Fitting a nanobody to the protein component of ribonuclease P

How can a binder cover nonpolar side chains while also satisfying the backbone groups and charged residues scattered among them? That is the problem posed by a surface of strands, loops and helices on our target, the ribonuclease P protein component from Treponema. All structures and binding outcomes here are computed predictions, and none has been measured.

The target sequence: MAASRVSSRCSTVRVTFDACERLRGSCRVRAVFKQGRRFCYGRACLFVLPNGCTCSRFLATFRRGYGKAVARNRARRLSKEAYRALKSSLVPGFDLVLLVSVVEDSLAAYQRLLCVLCDRARLFSEFTAERQE

The starting nanobody: EVQLVESGGRLVRTGGSLRLSCAASGFTESYYYIGWFRQAPGKEREVVAAIIIIIDWLWHADFVKGRFTISRDNAKNTVYLQMNSLKPEDTAVYYCAAFVLLRRGESYAYWGQGTQVTVSS

The two are predicted to dock like this:
């Protein structure tokens, strides 16, 4: 199997903090902004790009001037936590970038935000969950 | 047995056209995503075009926009990639891949063996 094949790189050998579930690299993030579909709600946008992998990758990023490092780090943690709670309900195979200008600093706010954005992007897989054997 | 069989790759001149076909068979579960990918020697594989079937979303990469068109013939279980205005940089092995959901939030990808497209100057 070629090392460049997406399915082998997205193996579930690692359970949590799986590297294939983290969107990394400025080139990959730039590709999502450039070629992805944009969905906006309030002062945040979700960019969605098909990635050719059996899992999705997620990154939250912030406009310049969002706040100080402590505030950005907290917001990054909350957004990841909100995403992790939601990801099993989503259709996998996408690179997702959440760009935040302003959001209330709470887990509930990020959960609501991602729920709305993923619904607008039609990423929920409720049909597939109902077909489980 | 699940199979994806690509065909149609060949040598063409710059500016030429090709149509690639991907015949899908043996799926006991519906695939939710099927697409064309390409890989040139020494480069990472990249998504060229995709159909996200359950939401009827057609996507084409910027580098092929206006030149390539993905389509599907449901009666034949076949996905096509119409390639127009071909350039030497389109030279690559083109792969078809179909993605199925195994469980909630968990998928698997079936890959074809690939078809070589070579665009000469």
């Amino acid at each position: 199997m070629a090392a460049s094949r997406v399915s082998s790189r997205c193996s579930t050998v690692r359970v949590t903090f799986d590297a294939c579930e983290r969107l990394r690299g400025s080139c990959r993030v730039r590709a999502v902004f450039k070629q992805g579909r944009r969905f906006c709600y309030g002062r945040a946008c979700l960019f969605v790009l098909p990635n050719g992998c059996t899992c999705s990758r997620f990154l939250a990023t912030f406009r310049r001037g969002y706040g100080k490092a402590v505030a950005r780090n907290r917001a990054r943690r909350l957004s990841k936590e909100a995403y992790r709670a939601l990801k099993s309900s989503l259709v996998p195979g996408f690179d997702l970038v959440l760009l935040v200008s302003v959001v209330e600093d709470s887990l509930a706010a990020y959960q609501r935000l991602l729920c709305v954005l993923c619904d607008r992007a039609r990423l929920f897989s409720e049909f597939t969950a109902e077909r489980q054997e | 047995e699940v199979q994806l069989v690509e065909s149609g790759g060949r040598l063409v001149r710059t500016g030429g056209s090709l149509r690639l076909s991907c015949a899908a068979s043996g799926f006991t579960e519906s695939y939710y995503y099927i697409g064309w990918f390409r890989q040139a020697p020494g480069k990472e594989r990249e998504v060229v075009a995709a159909i996200i079937i359950i939401i009827d979303w057609l996507w084409h990469a910027d580098f092929v926009k206006g030149r390539f068109t993905i389509s599907r013939d449901n009666a034949k279980n076949t996905v096509y990639l119409q390639m127009n205005s071909l350039k030497p940089e389109d030279t690559a092995v083109y792969y078809c891949a179909a993605f199925v959901l195994l469980r909630r939030g968990e998928s698997y990808a079936y890959w074809g063996q690939g078809t070589q497209v070579t665009v000469s100057s």

Residues are numbered sequentially along each chain, without an antibody numbering scheme. All three binding loops meet the target: CDR1 uses binder Y32 and Y33, CDR2 uses I52, I55, W57 and W59, and CDR3 uses several residues from F99 to S107. Each round makes changes to the working design, the best nanobody so far, and is compared with it.

1. The changes are W59V and G105Q. W59 lies against target L49 and P50 and hydrogen-bonds to the backbone of target Q35, while G105 pairs backbone to backbone with target S88. The round is predicted to be deleterious, so the starting design stays. V59 keeps only target P50, and Q105 meets target K87 and S88, bonding to the K87 backbone instead. The new contacts probably cannot repay the loss of the broad indole and the original hydrogen bonds.

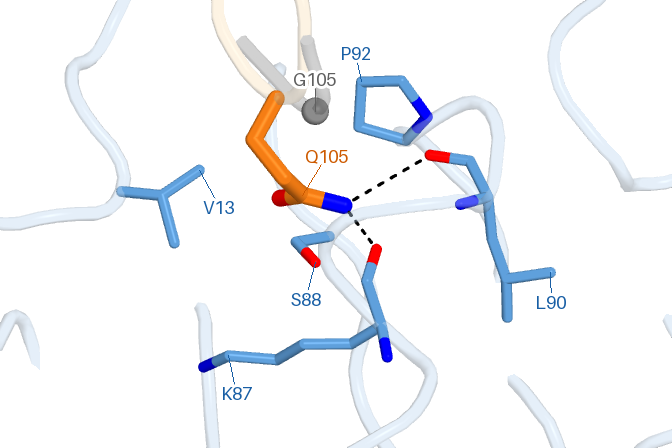
G105Q near target K87, S88 and L90, with the old side chain in gray, the new one in orange and target residues in blue. These views use one predicted model apiece and draw its polar contacts as dashes; only those that persist from model to model count as bonds in the text.

2. I52V comes with S107A. I52 rests on target F94, and S107 hydrogen-bonds to the backbone of target T54. The pair is computed to be favorable and enters the working design. V52 still reaches target F94, while A107 gives up the hydrogen bond and sits against target P92. As the nanobody shifts, the I55 backbone bonds to target R37 and L101 meets target V91. Smaller side chains may let the loops settle better, though neither change can be credited alone.

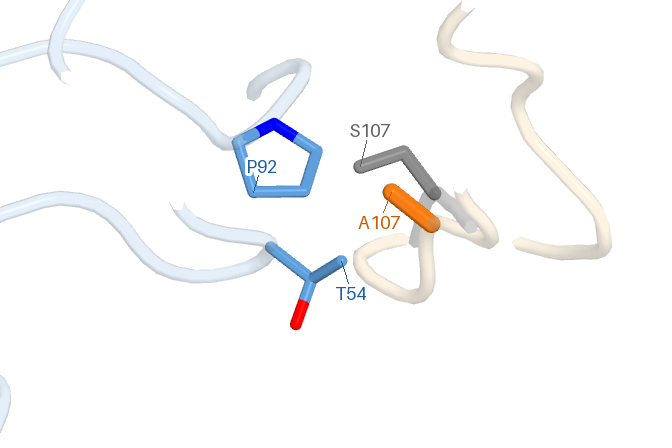
S107A beside target T54 and P92.

3. Y32H and Y33F alter CDR1. Y32 covers target V91 and F94 and bonds to the backbone of target P92; Y33 contacts target P50 and bonds to the backbone of target G52. By the model, this variant is less likely to bind, and it is set aside. H32 keeps its hydrogen bond but loses target F94. F33, lacking a hydroxyl, loses its bond and only grazes target P50. Tyrosine's combination of a large ring and a polar tip seems useful at one or both positions.

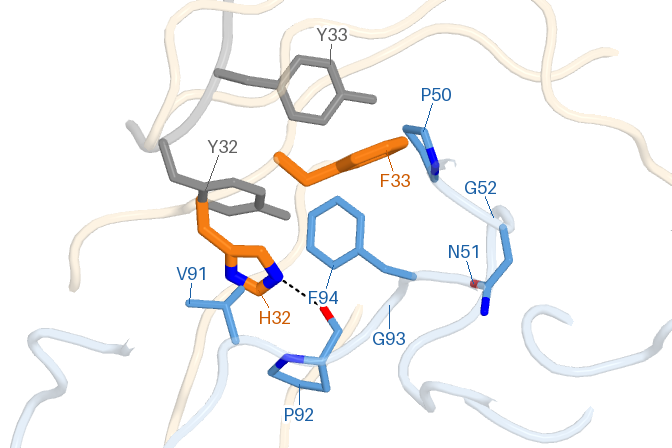
Y32H and Y33F with target P50, G52, V91, P92 and F94.

4. This round makes Y32A and I53V. Y32 engages target V91, P92 and F94, whereas I53 has no lasting contact. The result is computed to be unfavorable, and both changes are dropped. Neither new residue holds on to the target, and binder W57 and W59 slip off target P50. Removing the tyrosine ring is the simplest explanation, although I53V could affect the shape of CDR2.

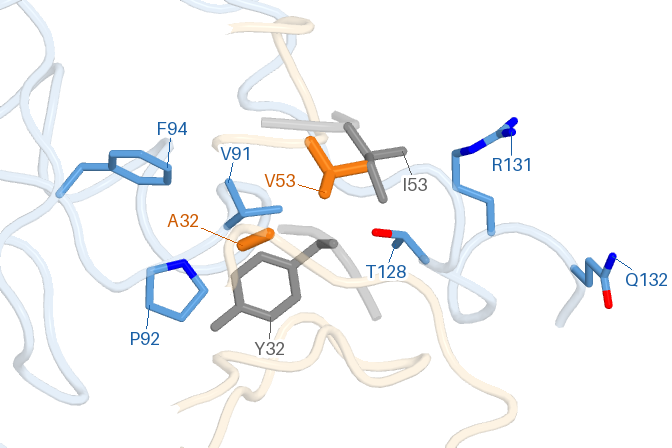
Y32A and I53V with target V91, P92 and F94.

5. In CDR3, L101K is paired with A107Y. L101 touches target V91 and S125, and A107 touches target P92. These changes are predicted to be deleterious and are not kept. K101 retains only target S125, while Y107 spreads over target V91, P92 and S125. Binder R104 and G105 lose their hydrogen bonds to target S89 and S88, suggesting that the added bulk or charge displaces the loop.

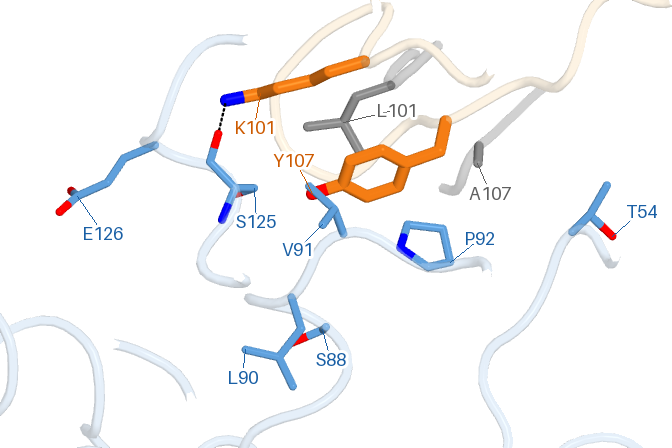
L101K and A107Y among target S88, V91, P92 and S125.

6. Next come I54E and R104N. I54 leans on target F94, and R104 hydrogen-bonds to target S89. The variant is far less likely to bind, by the model, and the working design stands. E54 only brushes target R122 and E126, N104 finds no stable partner, and CDR2 loses contacts along target Q35 to R37. A carboxylate is probably a poor substitute for hydrocarbon beside an aromatic ring, and the lost arginine bond may add to the cost.

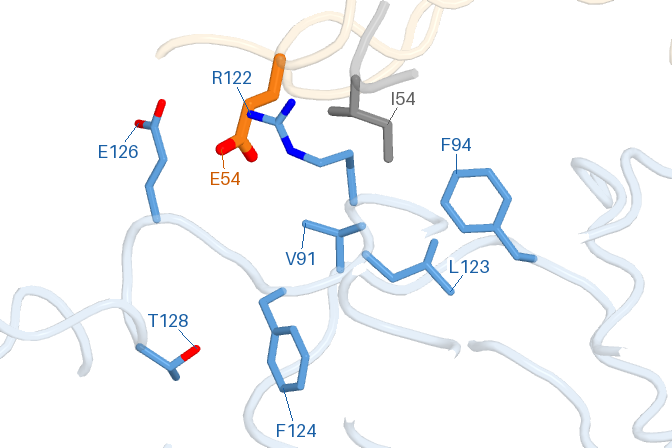
I54E near target F94, R122 and E126.

7. Y33F is now combined with W57Y. Y33 contacts target P50 and bonds to the target G52 backbone, while W57 spans target G36, R37 and P50. Computed to be unfavorable, the pair is discarded. F33 stays on target P50 without the hydrogen bond, and Y57 reaches only target R37. Staying aromatic appears insufficient when a hydroxyl and part of a ring system are lost together.

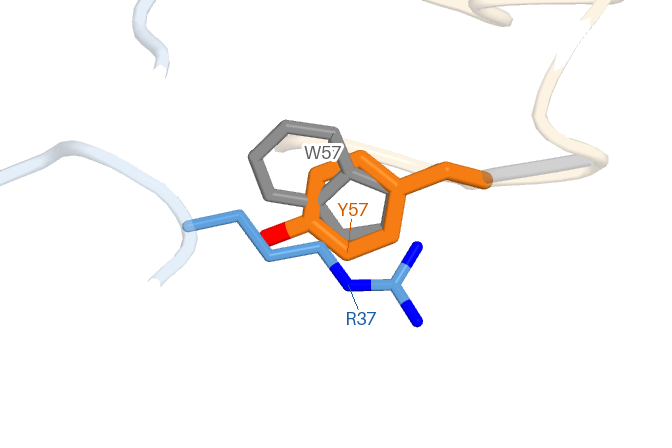
W57Y beside target R37, with the old binder overlaid on the new pose.

8. L102I and Y108L change CDR3 residues that have no consistent contact with the target. The round is predicted to be beneficial, and both changes carry forward. I102 just reaches target F127, and L108 skims target S7 and T54. Elsewhere, W57 gains target L49, but Y33 leaves target P50 and W59 leaves target Q35. These contacts do not clearly explain the gain.

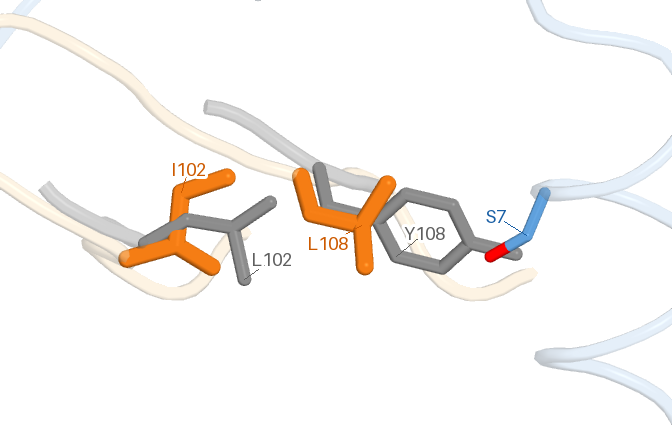
Y108L and L102I with target S7, the old binder superimposed on the new pose.

9. The changes are R103I and L108K. R103 lightly touches target F127, as L108 does target S7 and T54. Together they are predicted to be roughly neutral, so the working design is unchanged. I103 has no regular contact, and K108 grazes target T54. Both positions probably lie at the rim of the interface, where water can accommodate a charge.

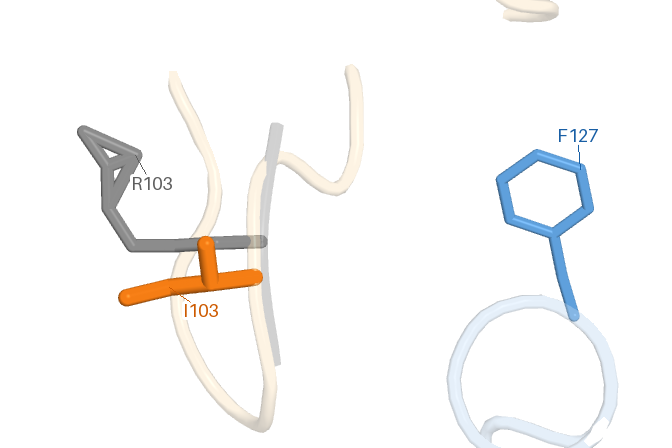
R103I near target F127.

10. I54E is tried with R104W. In the working design, I54 now rests on target V91, and R104 brushes target S88, S89, F127 and T128. This combination is computed to be strongly unfavorable and is rejected. E54 forms a salt bridge with target R122 and W104 lies on target S88 and S89, but V52 loses target P50. An ion pair may not repay the cost of stripping water from glutamate on a nonpolar patch. Both E54 variants also replace R104, however, so the blame cannot be divided.

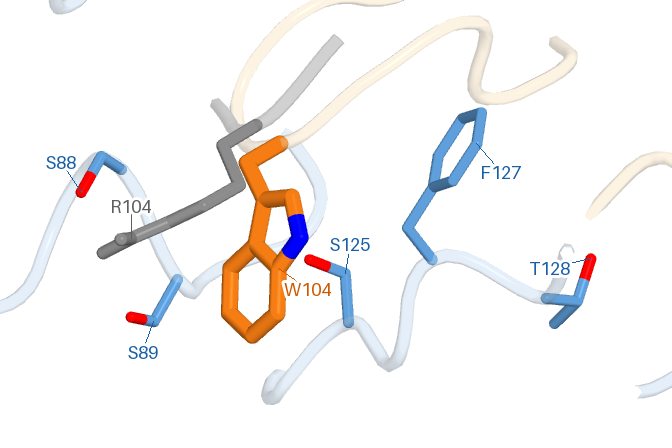
R104W with target S88, S89, F127 and T128.

11. This round brings I55Y and L101W. I55 contacts target R122 and bonds through its backbone to target R37; L101 now only skims target V91, P92, S125 and F127. The pair is predicted to be strongly deleterious and goes no further. Y55 meets target R37, F39, V48 and A121 and bonds to the A121 backbone, but the bond to R37 is gone. W101 covers target V91, S125 and E126. The large rings may win their contacts by pushing the loops out of a better arrangement.

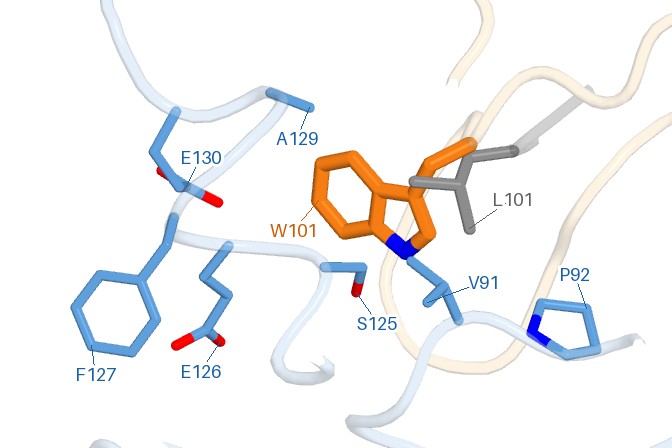
L101W among target V91, S125 and E126.

12. I55M is accompanied by L108Y, which restores the starting residue. I55 has its backbone bond to target R37 and its contact with target R122, and L108 grazes target S7 and T54. By the model, the variant is more likely to bind, and it becomes the working design. M55 keeps the backbone bond while reaching target F39 and V48, and binder I54 gains target R122 and F127. Y108 only brushes target T54. A flexible methionine fitting against the nonpolar strand residues is a plausible cause, though it is not tested alone.

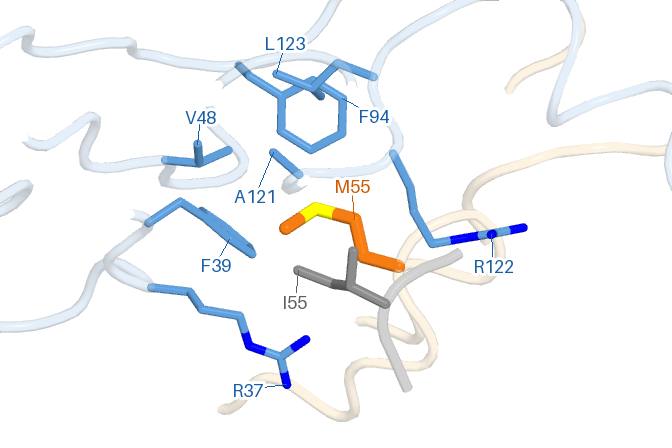
I55M with target R37, F39, V48 and R122.

13. Y108F and A109P alter neighbors that each make glancing contact with target T54. Their effect is predicted to be about neutral, and neither is adopted. F108 skims target S7 and P109 settles on target T54, while binder D62 and R104 lose hydrogen bonds to target Q35 and S88, respectively. The gains and losses may cancel.

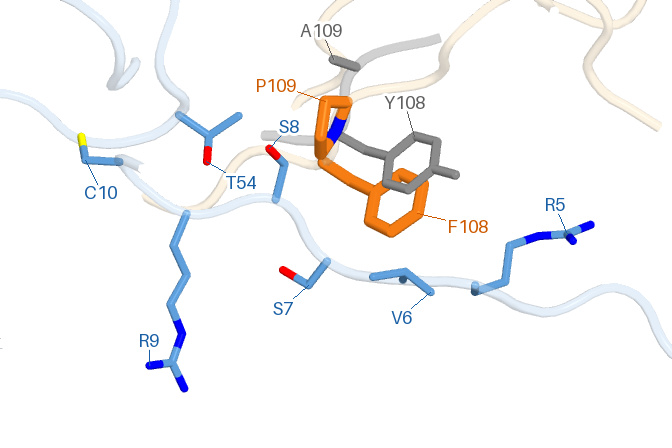
Y108F and A109P near target S7 and T54.

14. Y33V comes with M55Y. Y33 lies on target P50, and M55 contacts target F39 and V48 while its backbone bonds to target R37. The model makes this variant far less likely to bind, so it is dropped. V33 leaves target P50 and only grazes target F94. Y55 touches target R37, F39 and A121, again trading the R37 bond for one to the A121 backbone. The parallel with round 11 suggests that tyrosine fits poorly here, although each case includes another change.

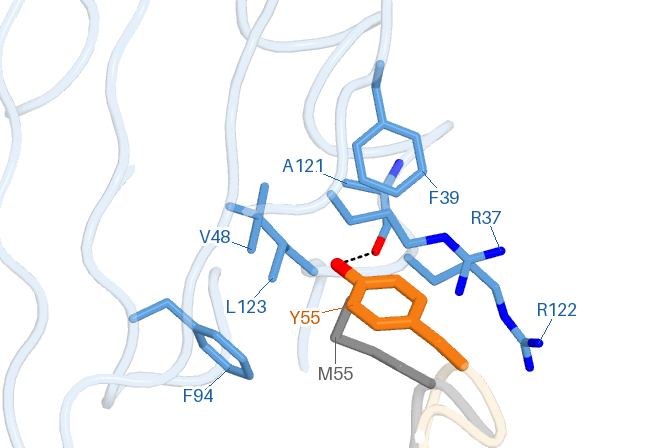
M55Y among target R37, F39, V48 and A121.

15. The changes are F99G and I102V. F99 lies across target G52, C53 and T54, while I102 has no persistent contact. The round is computed to be unfavorable, leaving the working design in place. Neither G99 nor V102 engages the target steadily, and binder I54 loses target V91 and its backbone bond to target R122. Glycine probably leaves the target loop uncovered and may also loosen CDR3.

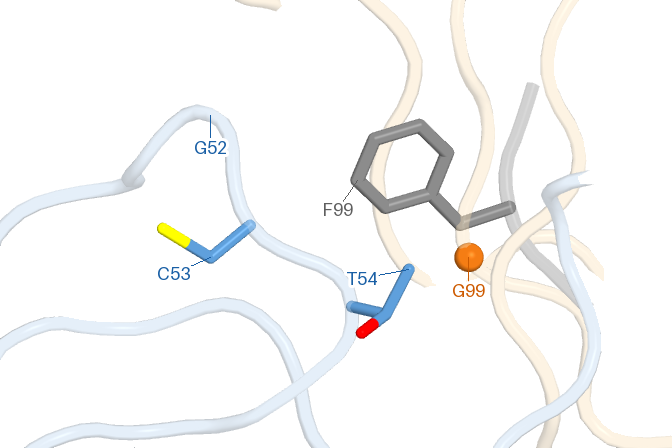
F99G beside target G52, C53 and T54.

16. W57T is paired with F99M. W57 covers target G36, R37 and P50, and F99 covers target G52 to T54. The changes are predicted to be deleterious and are not retained. T57 touches only target R37, though it adds a hydrogen bond there, and M99 keeps only target C53. Flat rings probably suit these stretches because the target's glycines leave its backbone exposed.

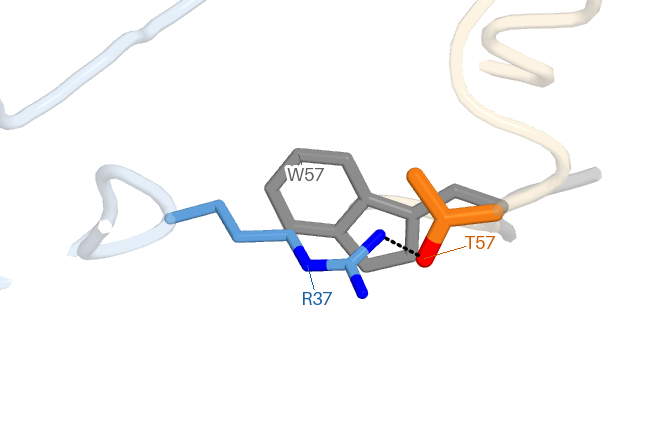
W57T next to target R37, with the old binder laid over the new pose.

The best design overall is that of round 12, which by the model is far more likely to bind than the start and has a confidently predicted interface. It carries I52V, I55M, L102I and S107A.

Its sequence: EVQLVESGGRLVRTGGSLRLSCAASGFTESYYYIGWFRQAPGKEREVVAAIVIIMDWLWHADFVKGRFTISRDNAKNTVYLQMNSLKPEDTAVYYCAAFVLIRRGEAYAYWGQGTQVTVSS

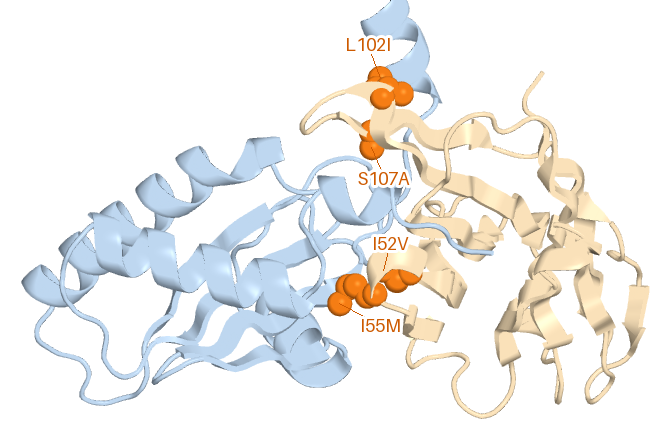
The final complex, with the target in pale blue, the binder in pale orange and the side chains that differ from the start as orange spheres.

What does this target want from a binder? The predictions favor broad aromatic side chains: W57 and W59 around target P50, and F99 across target G52 to T54. They also favor tyrosines in CDR1, with Y33 on target P50 and Y32 covering target V91 while bonding to the target P92 backbone. Between the rings, the preferred residues are nonpolar and nonaromatic: V52 on target F94, I54 and L101 on target V91, M55 on target F39 and V48, and a small A107 by target T54 and P92. Polar links complete the modelled interface, from the M55 backbone to target R37, from framework D62 to target K34 and Q35, and from R104 and G105 to target S88 and S89.

Because the changes come in pairs, the warnings are inferences. The predictions argue most strongly against tyrosine at binder position 55 and against glutamate at 54 combined with loss of R104. They also discourage shrinking the contacting aromatics or accepting extra bulk at the expense of backbone hydrogen bonds. Binder positions 103, 108 and 109 appear to leave more room for variation.